# Side-chain substitutions in a nanobody against an actinomycete transferase

Target, a transferase from Actinomycetes: MGEPEYGYAVRRVYPGTGASTVVGAGVVLPPGASIYAGATIGDDTTIGHNTLLRTNVRVGSGSQLAANLTIERGCVIGDGVRCSPGSHLTADTVISDRASAPGCAPSTTRN

Starting nanobody, numbered sequentially along the chain: DVQLVESGGGLVQPGGSLRLSCAASESIVSKYDMAWYRQGPGEQRELVAVIMSHGHTVYADSVKGRFTISRDNAKNMVYLLMSNLRPEDTAVYYCNRLHAGPWGQGTQVTVSS

Modelled complex:
């Protein structure tokens, strides 16, 4: 009864930050995903298992973050970006909306 | 609706400097993450610099060390100081809240000898 209806943020939490995390509508947090203080995630972005979003990460809407990502503090990821499993974005990396970068590409359907 | 008006663009020689300004119609600069974007000829708009509501700044790799984003919360202004400009910095520059639209007219920056 006391558990929330969305998945759990289960991992490392930076102590004493006080900054709030904002998660948009339609985002599901799977087991093992960790979202640090001050991170924001836009509507309808998907997040994979065991993916880590560190402090002050900003993710836009409609993006696809696969499993086992490490997104270091201060990264900004735009709208409509798909990041491959296991990708590692070093601190303060910027990925523009629908842009290509190592490990990340514009979100596309295979239809 | 919040209105954002960009200014300060112009023609400049390679190696030169410009400061772009962004005036917001409401007190939003301290409340939201603010960003500069640019769109070169035939290209998609790309994110250039972000100043987060708590003050942290982040830059695209192509401009790190050359551009500085800043703000004046009392005047509701965001700035982009561009130094050591290169021809590839030629674009229309836009200001907005991070991950938001709609877009203003922008301000043209042209770097040419």
């Amino acid at each position: 009864m006391g558990e929330p209806e969305y998945g759990y943020a289960v991992r490392r939490v930076y102590p004493g930050t006080g900054a709030s995390t904002v998660v948009g509508a339609g985002v599901v947090l799977p087991p093992g995903a960790s979202i640090y203080a001050g991170a924001t995630i836009g509507d309808d972005t998907t997040i994979g298992h065991n993916t880590l979003l560190r402090t002050n990460v900003r993710v836009g809407s409609g993006s696809q973050l696969a499993a086992n990502l490490t997104i270091e503090r201060g990264c900004v990821i735009g709208d409509g970006v798909r990041c491959s499993p296991g990708s590692h974005l070093t601190a303060d990396t910027v990925i523009s909306d629908r842009a290509s970068a190592p490990g990340c590409a514009p979100s596309t359907t295979r239809n | 609706d919040v209105q954002l008006v960009e200014s300060g663009g112009g023609l400049v020689q390679p190696g030169g400097s410009l400061r772009l300004s962004c005036a917001a119609s409401e007190s939003i600069v301290s409340k939201y993450d603010m960003a500069w974007y640019r769109q070169g000829p035939g290209e998609q708009r790309e994110l250039v610099a972000v100043i987060m509501s708590h003050g942290h700044t982040v830059y695209a790799d192509s401009v790190k060390g050359r551009f500085t984003i800043s703000r004046d919360n009392a005047k509701n202004m965001v700035y982009l100081l561009m130094s050591n400009l290169r021809p590839e910095d030629t674009a229309v520059y836009y200001c907005n809240r991070l991950h938001a639209g709609p877009w203003g007219q922008g301000t043209q920056v042209t770097v040419s000898s």

All structures and outcomes here were computed, and experiments might show different effects.

## Trial 1: Leu98Tyr

Leu98, in the binder's CDR3, lay against target Arg58 and Val76. The binder bearing Leu98Tyr was predicted to engage the target less tightly than the starting design, which remained the current lead. The variant could not be placed reliably on the target. A rigid, hydroxyl-bearing ring probably fitted this site less well than a compact aliphatic side chain.

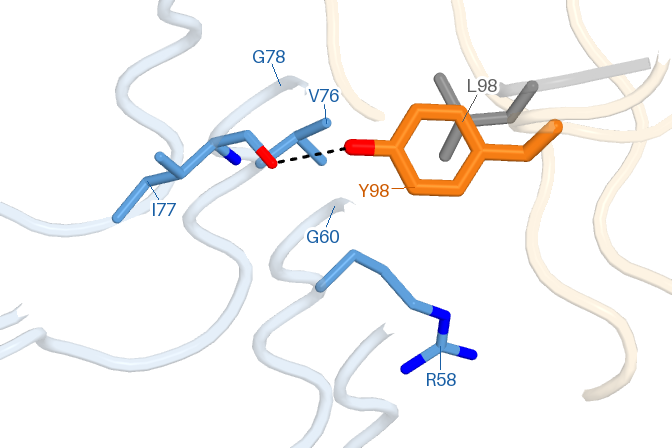
Leu98Tyr near target Arg58 and Val76, with the old side chain gray, the new one orange and target residues blue. The close-ups each come from a single predicted structure, whose polar contacts are dashed; the text counts only contacts that most of the models share.

## Trial 2: Met52Gly + His56Asn

In the binder's CDR2, Met52 touched target Arg58 and Gly74, while His56 hydrogen-bonded to target Asp92. With Met52Gly + His56Asn, the binder was expected to bind far less avidly than the current lead, and the pair was dropped. No dependable binding arrangement emerged. Glycine removed a nonpolar side chain and asparagine may have failed to reach Asp92, but the two effects could not be separated.

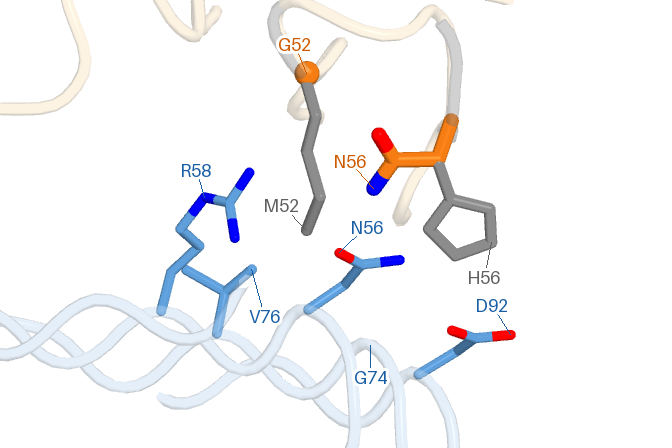
Met52Gly + His56Asn overlaid on the earlier design's pose, with target Asn56, Arg58, Gly74 and Asp92.

## Trial 3: His54Ser

The binder's His54, also in CDR2, rested against target Asn56 and formed a hydrogen bond with it. His54Ser sharply decreased the predicted affinity and was discarded. The variant's position on the target was uncertain. Serine can form hydrogen bonds, but it was probably too short to make this one.

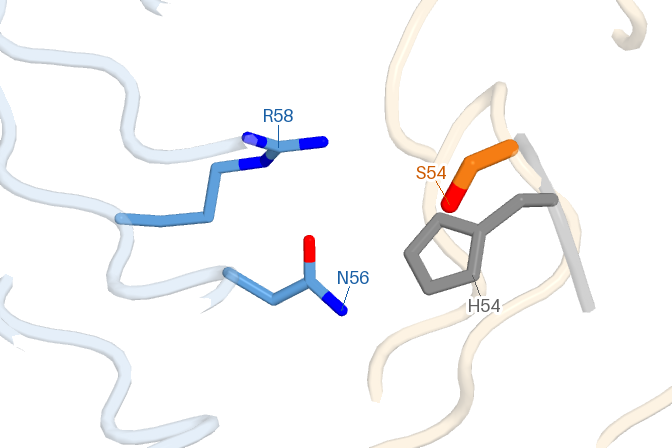
His54Ser beside target Asn56 and Arg58.

## Trial 4: Ser30Glu

Ser30, in the binder's CDR1, had no consistent contact with the target. In a word, the prediction for Ser30Glu was better, and this variant became the current lead. Glu30 made no lasting contact either, so the contacts did not explain the gain. An effect on loop shape or long-range electrostatics was possible.

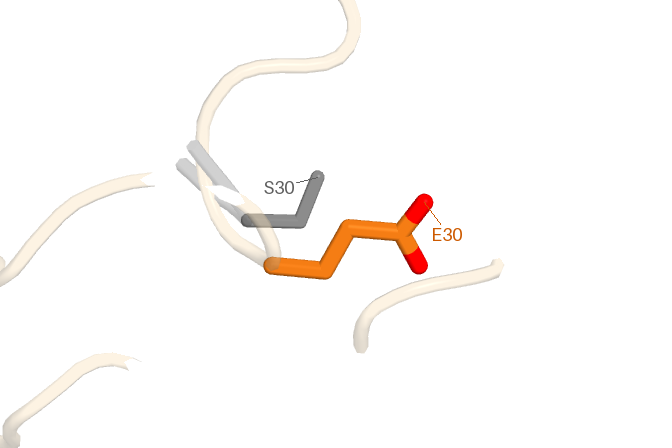
Ser30Glu, with no target residue close enough to be drawn.

## Trial 5: Asp33Glu + Ser53Thr

The binder's Asp33, in CDR1, lay against target Arg58 and formed a salt bridge with it, while Ser53 in CDR2 had no regular partner. With Asp33Glu + Ser53Thr, the binder was predicted to grip the target much worse, and neither substitution was kept. Its orientation could not be established. Glutamate preserves the charge but adds a methylene group, which may have misaligned the salt bridge, although a contribution from threonine could not be excluded.

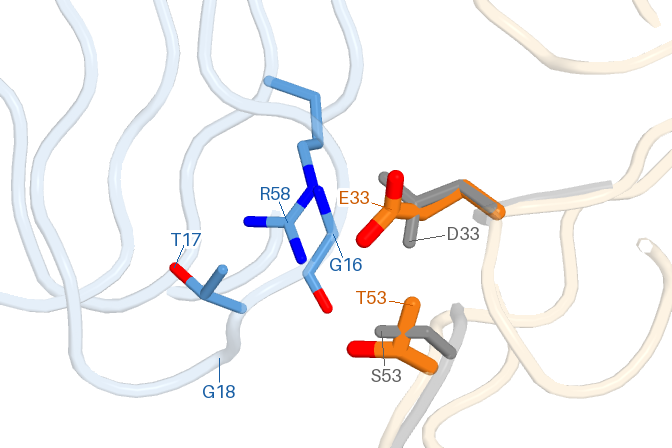
Asp33Glu + Ser53Thr superimposed on the earlier design's pose, with target Gly16, Thr17, Gly18 and Arg58.

## Trial 6: Val58Ala

Val58, in the binder's CDR2, sat against target Val76, Asp92 and Val94. For Val58Ala, the model expected binding to fall steeply, and valine was retained. No well-defined complex was obtained. Removing two methyl groups probably left a gap beside the target's valines, where close hydrophobic packing had excluded water.

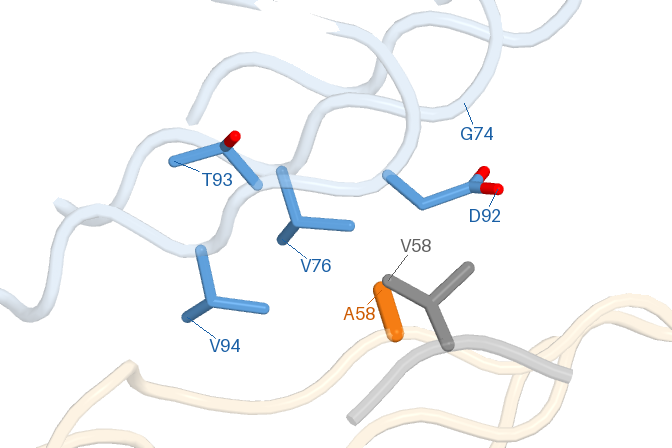
Val58Ala near target Val76, Asp92 and Val94.

## Trial 7: Met52His + Leu98Met

The binder's Met52 and Leu98 both touched target Arg58, with Met52 also reaching Gly74 and Leu98 reaching Val76. The binder bearing Met52His + Leu98Met was predicted to engage the target far less tightly than the current lead and was set aside. Its placement was unreliable. Either a polar ring at position 52 or an unbranched, more flexible chain at 98 could have disturbed the packing around the arginine.

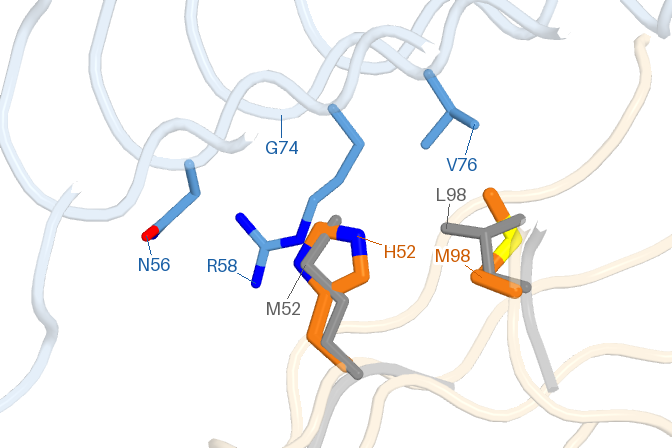
Met52His + Leu98Met with target Asn56, Arg58, Gly74 and Val76.

## Trial 8: Lys31Tyr + His56Lys

The binder's Lys31, in CDR1, made no persistent target contact, whereas His56 hydrogen-bonded to target Asp92. With Lys31Tyr + His56Lys, the binder was expected to bind much less avidly, and the current lead stood. The contacts could not be resolved. Lysine might have paired with Asp92, but a complementary charge was not enough in this combination. Its flexibility or the tyrosine at position 31 could have been responsible.

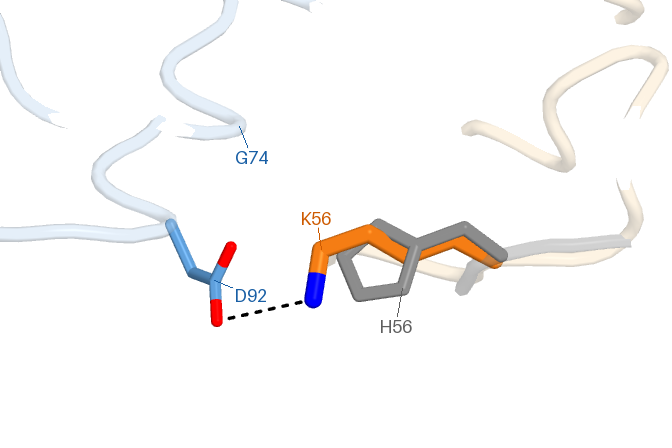
The His56Lys substitution beside target Gly74 and Asp92.

## Trial 9: His56Tyr

The only target contact of the binder's His56 was its hydrogen bond to Asp92. His56Tyr increased the predicted affinity and joined Ser30Glu in the current lead. Tyr56 kept a hydrogen bond to Asp92 and also lay against both that residue and target Gly74. Nearby, the binder's Met52 shifted from target Gly74 to Asn56, and His54 lost its packing against that asparagine while keeping its hydrogen bond. Tyrosine probably helped by combining a hydrogen-bond donor with a flat ring, which can approach the exposed backbone of a glycine closely.

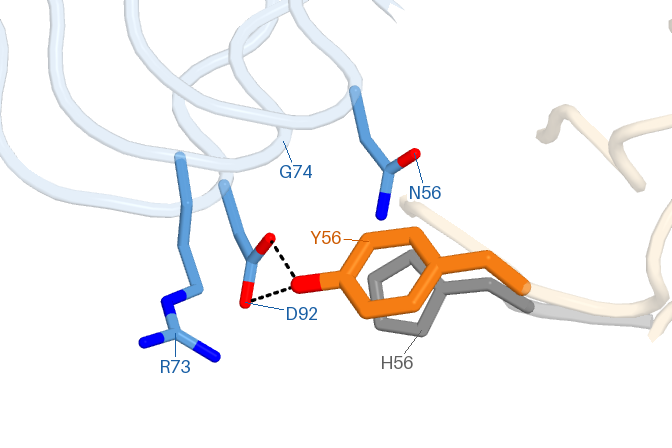
His56Tyr with target Asn56, Arg73, Gly74 and Asp92.

## Trial 10: Leu98Phe

The binder's Leu98 still rested against target Arg58 and Val76. Put in a word, the prediction for Leu98Phe was worse, so leucine stayed. Phe98 touched the same residues, and the binder's Tyr56 gained contact with target Asn56, so no lost contact accounted for the decline. Since phenylalanine and tyrosine both fell short, the ring's bulk or shape was a likelier difficulty than tyrosine's hydroxyl alone.

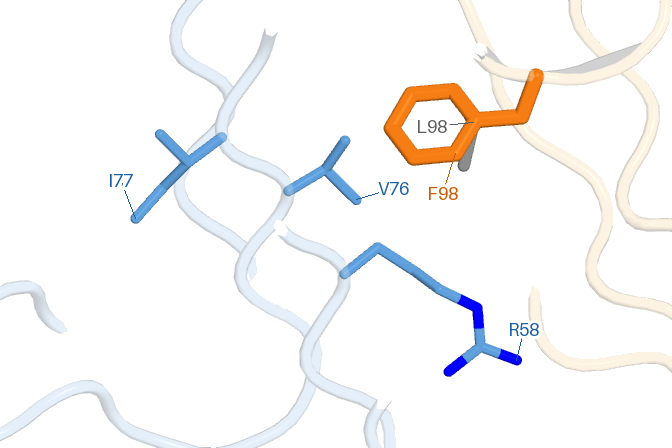
Leu98Phe beside target Arg58, Val76 and Ile77.

## Trial 11: Ala100Asp

Ala100, in the binder's CDR3, had no stable contact with the target. With Ala100Asp, the modelled grip was far worse, and the substitution was rejected. The variant adopted no clear binding position, and the contacts offered no explanation. Aspartate may have altered the loop that presents the binder's Leu98 and His99.

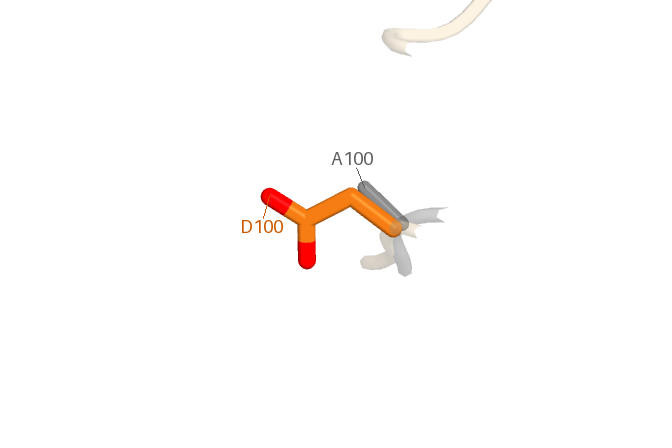
Ala100Asp laid onto the earlier design's pose, with no target residue near enough to be shown.

## Trial 12: Tyr32Ile

The binder's Tyr32, in CDR1, made no sustained contact with the target. For Tyr32Ile, the model expected a large fall in binding, and tyrosine was kept. Ile32 likewise found no partner, while the binder's framework residue Leu47 lost its packing against target Ser96. That small change hardly explained so large an effect. The ring may have supported the loop carrying the neighboring Asp33.

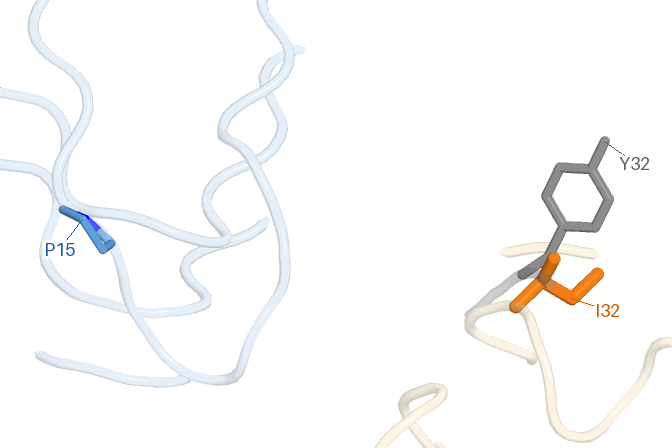
Tyr32Ile with target Pro15.

## Trial 13: Val50Glu

Val50, in the binder's CDR2, touched target Val76. The binder bearing Val50Glu was predicted to engage the target much less tightly than the current lead and went no further. It could not be positioned with any certainty. Burying a carboxylate against valine would carry a heavy desolvation cost, which the nearby target Arg58 apparently did not repay.

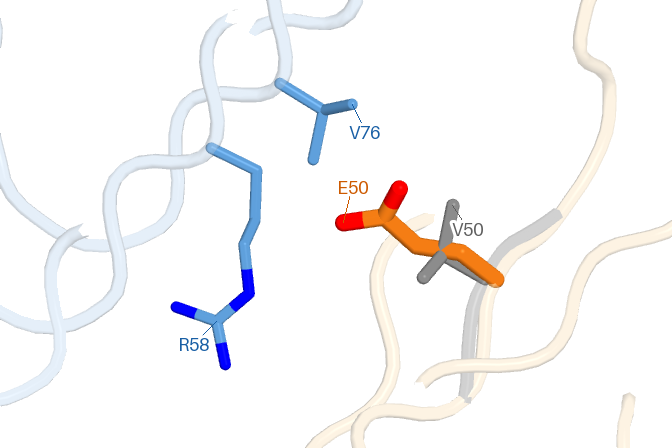
Val50Glu overlaid on the earlier design's pose, with target Arg58 and Val76.

## Trial 14: Ser53Ile + His54Asn

The binder's Ser53 had no regular target contact, and His54 hydrogen-bonded to target Asn56. With Ser53Ile + His54Asn, the binder was expected to bind more avidly, and both substitutions entered the current lead. Asn54 preserved the hydrogen bond, while Ile53 made no consistent contact. The binder's Tyr56 gained packing against target Asn56, and Leu47 lost packing against target Ser96. Asparagine places a polar group at about the reach of histidine's nearer ring nitrogen, which may explain why it kept a bond that serine apparently could not. The gain could not be assigned to either substitution alone.

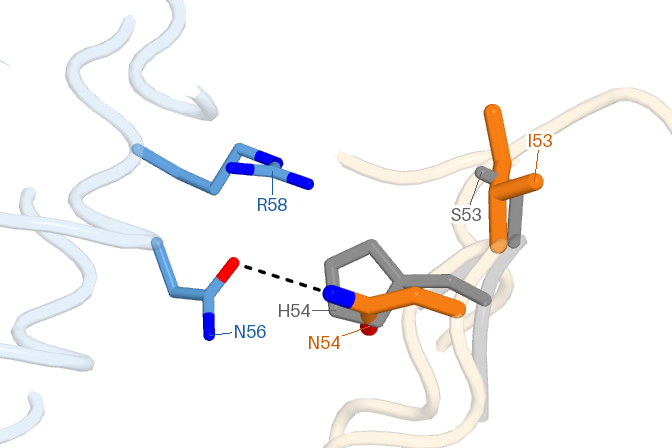
Ser53Ile + His54Asn near target Asn56 and Arg58.

## Trial 15: Tyr56Trp

The binder's Tyr56 now lay against target Asn56, Gly74 and Asp92, and hydrogen-bonded to the aspartate. Tyr56Trp greatly decreased the predicted affinity and was not adopted. No trustworthy complex emerged. The indole was probably too broad for the site, or its NH was poorly placed to reach Asp92.

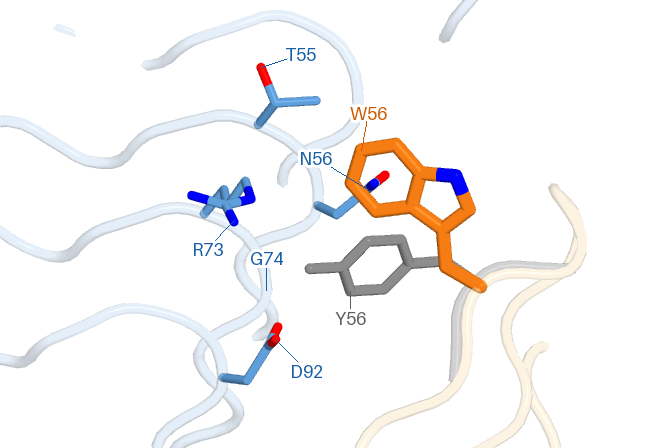
Tyr56Trp superimposed on the earlier design's pose, with target Asn56, Arg73, Gly74 and Asp92.

## Trial 16: His99Ser

His99, in the binder's CDR3, touched target Arg58, Val59 and Gly60 and hydrogen-bonded to the backbone of target Ile77. The one-word prediction for His99Ser was worse, and histidine remained. Ser99 held none of those contacts, most likely because it lacked both the ring's surface and its reach.

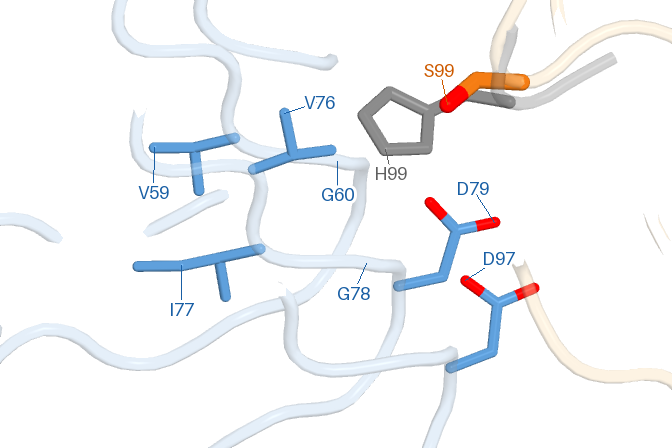
His99Ser with target Val59, Gly60, Val76 and Ile77.

## The final design and what the target favors

The best design carried Ser30Glu + Ser53Ile + His54Asn + His56Tyr. It was predicted to bind far better than the starting nanobody, with a confidently modelled interface.

Final sequence: DVQLVESGGGLVQPGGSLRLSCAASESIVEKYDMAWYRQGPGEQRELVAVIMINGYTVYADSVKGRFTISRDNAKNMVYLLMSNLRPEDTAVYYCNRLHAGPWGQGTQVTVSS

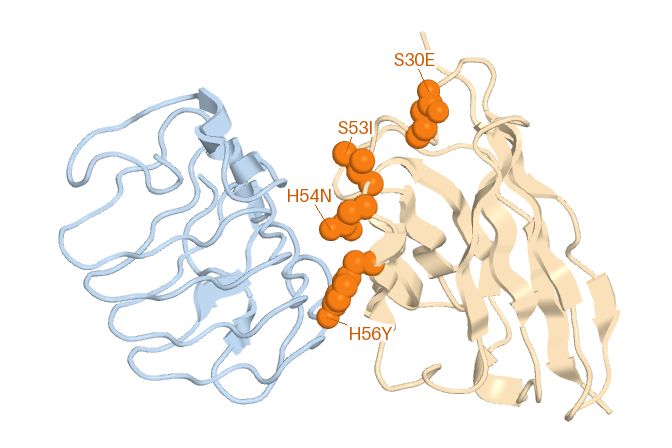
The final complex, with the target pale blue, the binder pale orange and the side chains that differ from the start shown as orange spheres.

The predictions favored close-fitting nonpolar side chains around target Val76: valine at binder positions 50 and 58 and leucine at 98. Binder Leu47, which was never varied, touched target Val76 and Val94 and made a backbone hydrogen bond with Ser96. Target Arg58 was met by the binder's Asp33 salt bridge and by Met52, although both positions were varied only in paired substitutions.

Around this center, the predictions favored polar groups of the right reach. Binder position 56 did best with tyrosine, which bonded to target Asp92 and covered Gly74. Position 54 suited histidine or, alongside Ile53, asparagine as a partner for target Asn56, and His99 reached the backbone of target Ile77. Away from direct contact, the binder did better with Glu30 and with Tyr32 and Ala100 left in place, for reasons the contacts did not reveal.

The changes predicted to weaken binding, and so best avoided, were shortening binder positions 54, 58 or 99, putting an aromatic ring at 98 or tryptophan at 56, and introducing a carboxylate at 50 or 100.